Biochemist: The target is an HTH marR-type domain-containing protein from Arthrobacter: MDAGLQGSGSQQALRLRNVSALLKDSEQNGPATQRQLSLRTGLSQATVSNLVKILVANQQATTEPTISSGRRATLVSAVAP

The starting antibody Fv, numbered sequentially along each chain, is: VH: QVQLVQSGAEVKKPGSSVKVSCKASGGSIYRDVVSWVRQAPGQGLEWMGWIIPIFDMTNYAQKFQGRVIITADESSNTAYMELNSLKSEDTAVYYCAKNPIGDRRRRPGGYGGAFDIWGQGTMVTVSS VL: DIVLTQTPLSLPVSLGDQASISCRSSQSLLSGIGNTYLHWYLQKPGQSPKLLIYKVSNRASGVPDRFSGSGSGTDFTLKISRVEAEDLGVYFCSQSLFILLITFGAGTKLELK

All structures and binding changes here are computed, not measured.

The first round pairs VH Met57Thr with VH Arg107Ile. The methionine rests against target Lys53; the arginine has no stable contact. Is this variant worse at binding?

Structural biologist: Yes, it is predicted to be worse, so the starting design remains our reference. Threonine hardly reaches target Lys53, suggesting that length matters, though either substitution could be responsible.

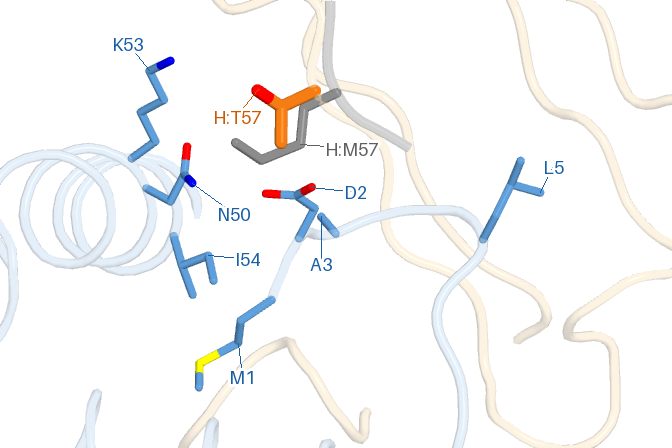
VH Met57Thr, old side chain gray and new orange, with target residues including Asn50, Lys53 and Ile54 in blue. These views use one predicted model apiece and draw its polar contacts as dashes; the text counts only contacts that most of the models share.

Biochemist: VH Gly112's backbone hydrogen-bonds to target Gln59, and VL Tyr37 lies against target Gln60. Do VH Gly112Pro and VL Tyr37Phe cost us anything?

Structural biologist: No, predicted binding improves, and this becomes the reference. Proline trades the hydrogen bond for packing against target Gln59, while phenylalanine covers target Asn58 and Gln60. Nonpolar rings may suit this patch, though their contributions can't be separated.

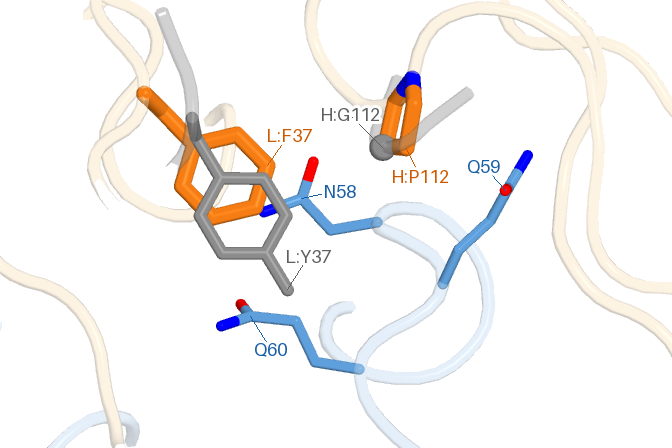
VL Tyr37Phe and VH Gly112Pro with target Asn58, Gln59 and Gln60.

Biochemist: VL Ser31 now hydrogen-bonds to target Gln60, and VL Gly32 grazes target Leu23 and Glu27. VL Ser31Glu with VL Gly32Leu: good idea or bad?

Structural biologist: Good; modelled affinity rises, and both join the reference. Glutamate gives up the hydrogen bonds, but leucine settles against target Ser20 and Lys24. Covering more of that helix plausibly outweighs the loss.

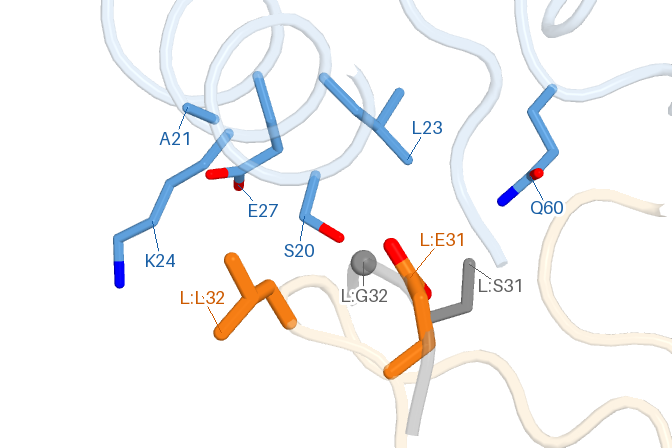
VL Gly32Leu and Ser31Glu with target Ser20, Leu23, Lys24, Glu27 and Gln60.

Biochemist: VH Gly102 shares a backbone hydrogen bond with target Val56. Is binding preserved, improved or reduced by VH Gly102Pro?

Structural biologist: Improved, in the prediction, so the reference takes it up. Proline packs against target Gln59, and neighbouring VH Ile101 gains contact with target Val56. The ring may stiffen CDR-H3 in a useful shape.

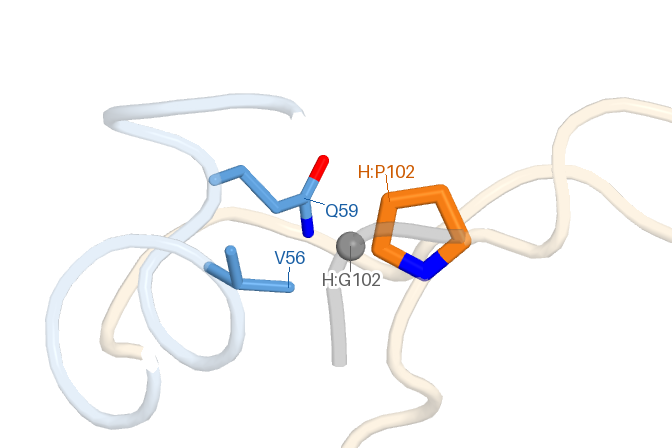
VH Gly102Pro with target Val56 and Gln59.

Biochemist: VH Phe55 touches target Lys53 and Val56; VL Phe98 touches target Val19, Ser20, Leu23, Leu55 and Gln60. Is a variant with VH Phe55Glu and VL Phe98Asn worse?

Structural biologist: Yes, predicted binding is far worse, so neither stays. Glutamate forms a salt bridge with target Lys53, but asparagine packs only against target Leu16. The bridge probably cannot repay the lost aromatic packing.

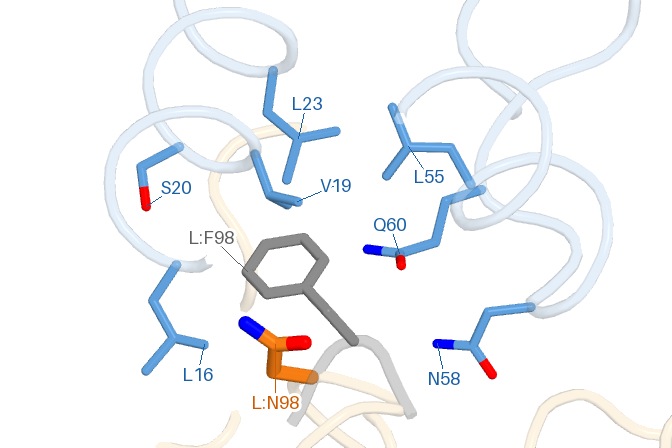
VL Phe98Asn with target Leu16, Val19, Ser20, Leu23 and Leu55.

Biochemist: VH Asn59 hydrogen-bonds to target Arg15, and VL Leu32 covers target Ser20 and Lys24. Is there a cost to VH Asn59Gly plus VL Leu32Ser?

Structural biologist: Yes, a large predicted cost; the reference stands. Glycine loses the hydrogen bond, and serine reaches only target Ser20. Either truncation could explain it.

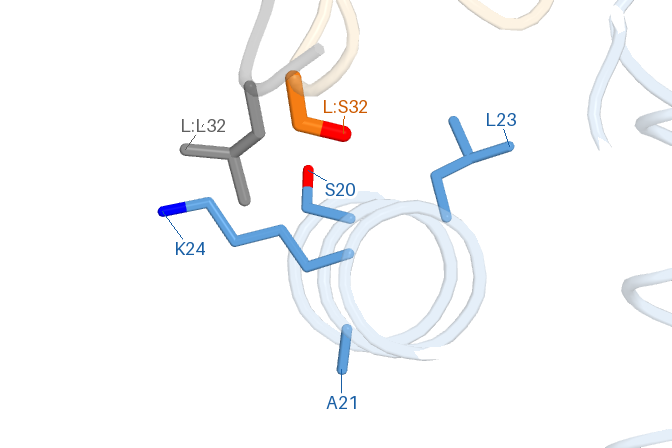
VL Leu32Ser with target Ser20, Ala21, Leu23 and Lys24.

Biochemist: VH Ile101 sits against target Val56 and Ala57. Is VH Ile101Leu a good idea or a bad one?

Structural biologist: Bad; computed binding drops sharply, so isoleucine stays. Leucine keeps target Ala57 but loses Val56, and some contacts elsewhere go too. The fit seems to depend on where the side chain branches.

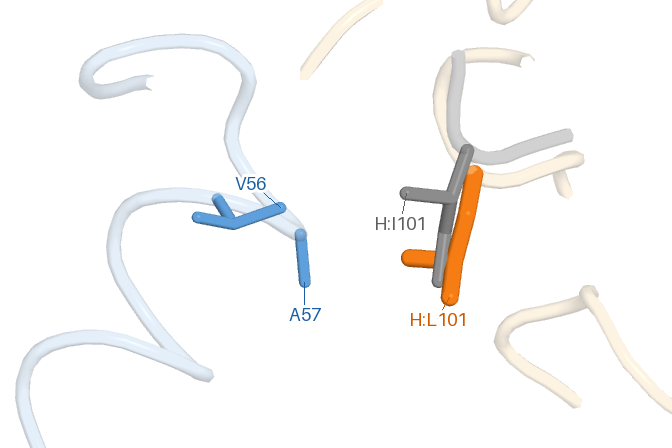
VH Ile101Leu with target Val56 and Ala57.

Biochemist: VH Asn99 only brushes target Gln59. Does VH Asn99Glu preserve, improve or reduce binding?

Structural biologist: It greatly reduces predicted binding and is dropped. Glutamate grazes target Asn58, the pose shifts, and VH Ile101 loses its packing. A longer, charged side chain may unsettle the loop.

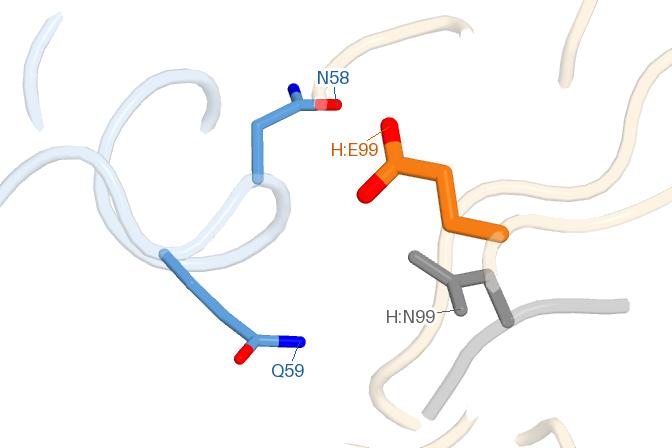
VH Asn99Glu with target Asn58 and Gln59.

Biochemist: VH Asn99Phe replaces that same asparagine, alongside VL Ser96Asn, where serine scarcely meets target Asn58. Is this variant worse?

Structural biologist: No, it is predicted to be about equivalent, and the reference is unchanged. Phenylalanine skims target Ala57, and the new asparagine hydrogen-bonds to target Asn58. That may offset losses elsewhere, including VH Arg104's salt bridge to target Glu64.

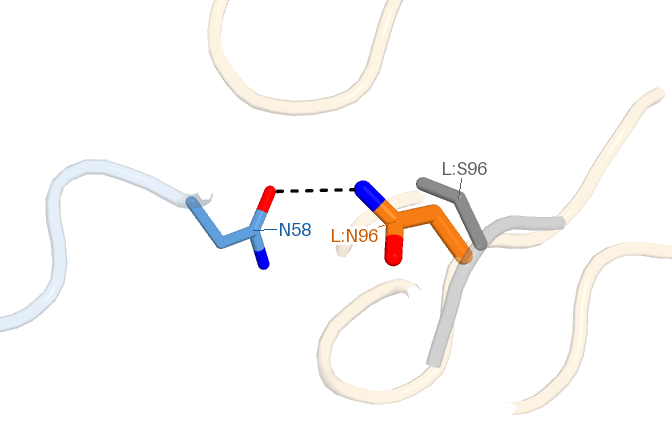
VL Ser96Asn with target Asn58.

Biochemist: Do we lose anything with VH Ile101Thr and VL Gly34Lys? The isoleucine contacts target Val56 and Ala57; the glycine just reaches target Pro81.

Structural biologist: Yes, much of the modelled binding, so neither is kept. The antibody shifts, threonine merely brushes target Gln59, and lysine finds no lasting partner. Losing isoleucine's hydrophobic shape is the likelier cause, given the leucine result, but it isn't isolated here.

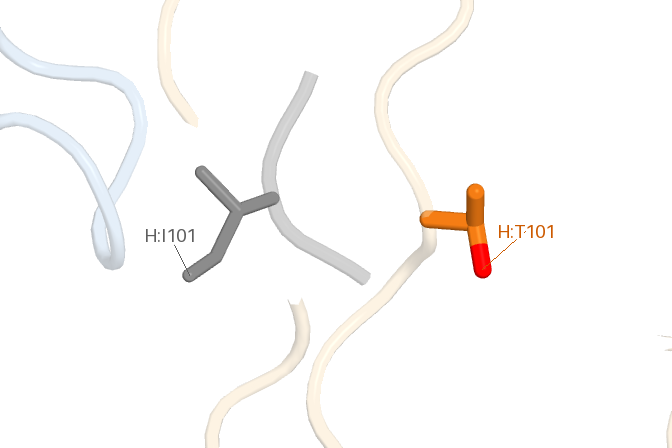
VH Ile101Thr, with the old binder laid onto the new pose and no target residue close enough to draw.

Biochemist: VL Asn35 rests on target Pro81, and VL Phe37 on target Asn58 and Gln60. VL Asn35Arg with VL Phe37Tyr: good or bad?

Structural biologist: Bad; expected binding falls, and the reference holds. Arginine touches target Gln60 and Pro81 and hydrogen-bonds to target Val79's backbone; tyrosine bonds to target Asn58's backbone. These contacts don't explain the decline, though losses elsewhere might, such as VH Gly113's bond to target Asn58.

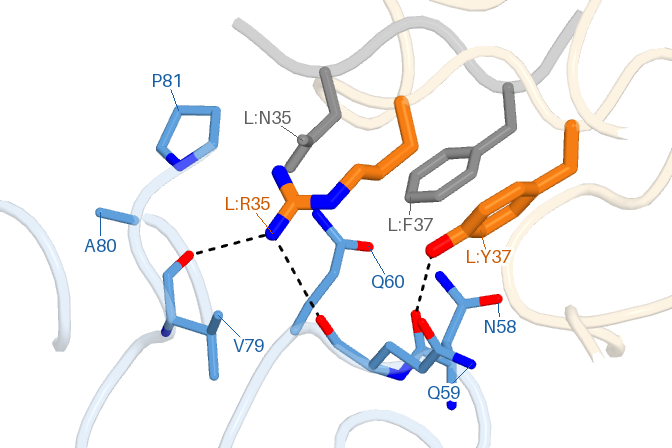
VL Asn35Arg and Phe37Tyr with target Asn58, Gln60, Val79 and Pro81.

Biochemist: VH Pro100 grazes target Gln59. VL Leu100 lies against target Arg15, Leu16 and Ile54, its backbone bonding to target Gln12. How does binding fare after VH Pro100Leu and VL Leu100Phe?

Structural biologist: It is heavily reduced in the prediction, so both are discarded. The new leucine has no steady contact, while phenylalanine meets target Arg15, Val19, Leu51 and Ile54 in a shifted pose. Either the bulkier ring or a looser CDR-H3 could move the antibody.

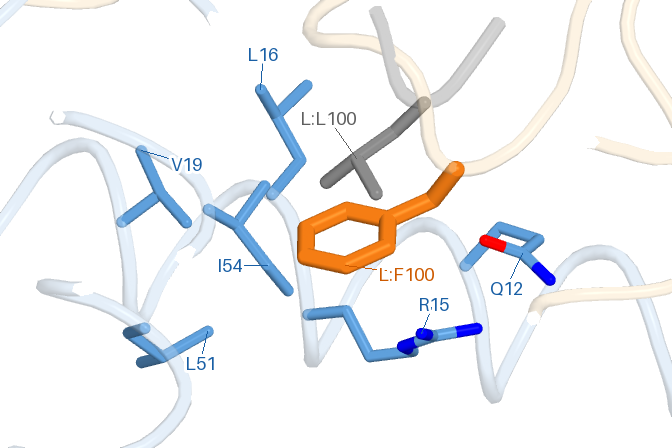
VL Leu100Phe with target Gln12, Arg15, Leu16, Val19, Leu51 and Ile54.

Biochemist: VH Arg104 forms the salt bridge to target Glu64, and VL Ile33 touches target Leu23, Lys24 and Glu27. Is binding worse with VH Arg104Lys and VL Ile33Leu?

Structural biologist: Yes, as modelled, so we keep the reference. Lysine loses the bridge, and leucine loses target Lys24. The bridge also vanishes in the roughly neutral ninth round, so it may not be the whole explanation.

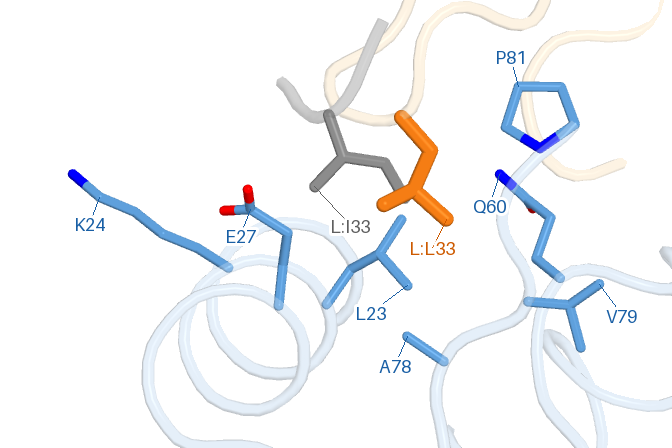
VL Ile33Leu with target residues including Leu23, Lys24 and Glu27.

Biochemist: Back to VL Ser96, in faint contact with target Asn58. Does VL Ser96Tyr cost anything?

Structural biologist: Yes, the predicted loss is large; serine stays. Tyrosine packs against and hydrogen-bonds to target Asn58, but VH Pro112 leaves target Gln59 and VH Asn59 loses its bond to target Arg15. Since the smaller asparagine appears tolerated, crowding is a plausible cause.

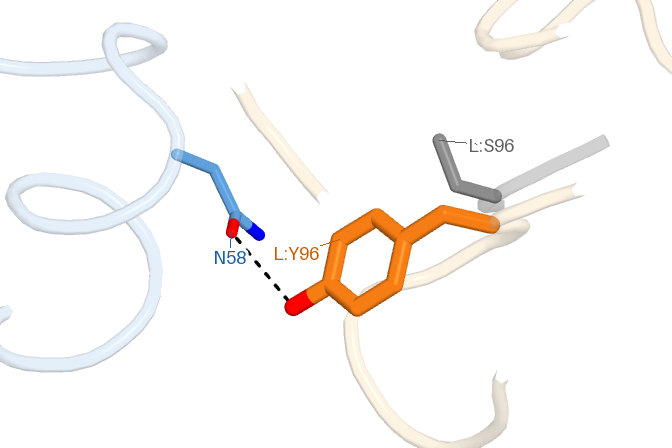
VL Ser96Tyr with target Asn58.

Biochemist: VH Gly113 hydrogen-bonds through its backbone to target Asn58. Is VH Gly113Leu a good move or a bad one?

Structural biologist: A bad one; computed binding drops, and glycine remains. Leucine hardly touches target Asn58, and the bond is gone. A side chain here may disturb the backbone geometry it needs.

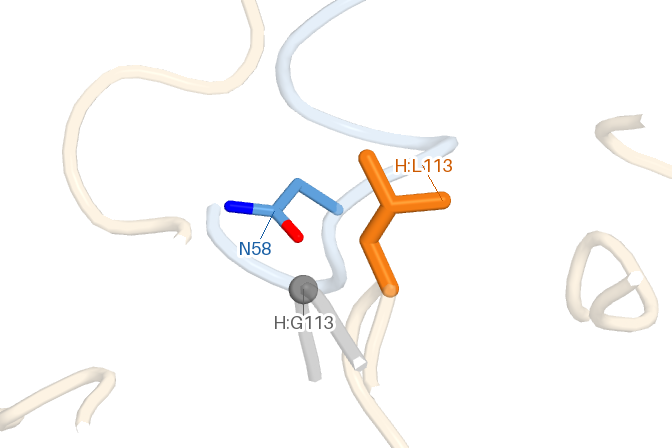
VH Gly113Leu with target Asn58.

Biochemist: VH Val33 skims target Ala57, and VL Leu100 contacts target Gln12, Arg15, Leu16 and Ile54. Is binding preserved, improved or reduced with VH Val33Asp and VL Leu100Phe?

Structural biologist: Greatly reduced, by prediction, and neither is adopted. No reliable pose emerges, so the new contacts are unknown. Both variants carrying this phenylalanine fare badly, but it is never tested alone.

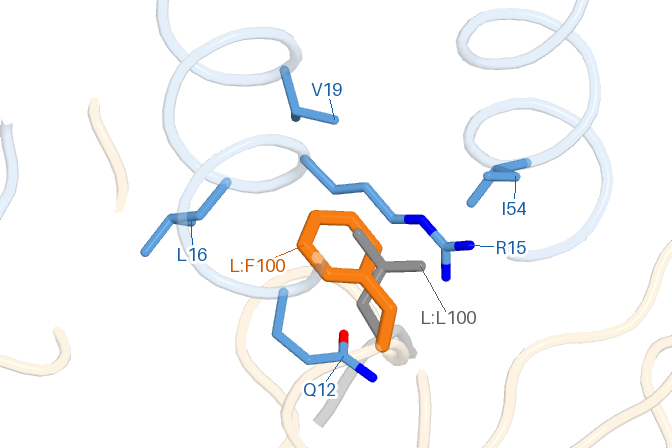
VL Leu100Phe with target Gln12, Arg15, Leu16, Val19 and Ile54.

Biochemist: Which design is best overall?

Structural biologist: The one carrying VH Gly102Pro and Gly112Pro with VL Ser31Glu, Gly32Leu and Tyr37Phe. It is predicted to bind far better than the start, with a confidently modelled interface: VH: QVQLVQSGAEVKKPGSSVKVSCKASGGSIYRDVVSWVRQAPGQGLEWMGWIIPIFDMTNYAQKFQGRVIITADESSNTAYMELNSLKSEDTAVYYCAKNPIPDRRRRPGGYPGAFDIWGQGTMVTVSS VL: DIVLTQTPLSLPVSLGDQASISCRSSQSLLELIGNTFLHWYLQKPGQSPKLLIYKVSNRASGVPDRFSGSGSGTDFTLKISRVEAEDLGVYFCSQSLFILLITFGAGTKLELK

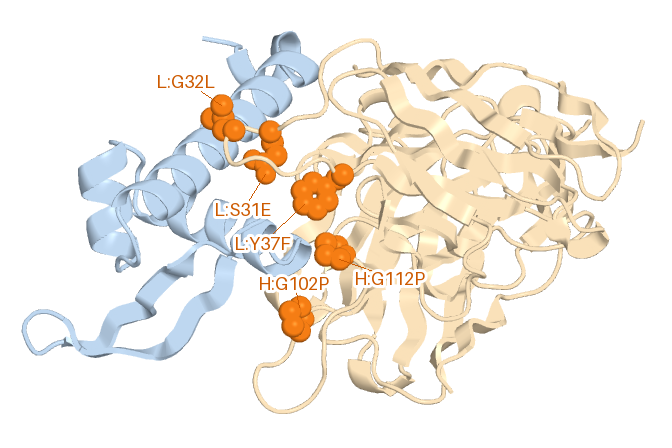
The final complex, target pale blue and binder pale orange, with side chains that differ from the start as orange spheres.

Biochemist: So what does this target want from a binder?

Structural biologist: The predictions favor closely fitted nonpolar packing. Along target Val56 to Gln60, that means isoleucine at VH 101, prolines at VH 102 and 112, and phenylalanine at VL 37, with VH Gly113 supplying a backbone hydrogen bond. Against the target's helices, they favor VL Leu32, Ile33, Phe98 and Leu100, plus VH Phe55 and Met57. VH Asn59 and Arg104 add polar links to target Arg15 and Glu64. Of these positions, only VH 101, 102 and 113 are tested singly.

They disfavor swapping those hydrophobic groups for small or polar ones, placing glutamate at VH 99, and adding large side chains at VL 96 or VH 113. Even isoleucine to leucine can be costly, and an extra hydrogen bond or salt bridge is no guarantee of better predicted binding.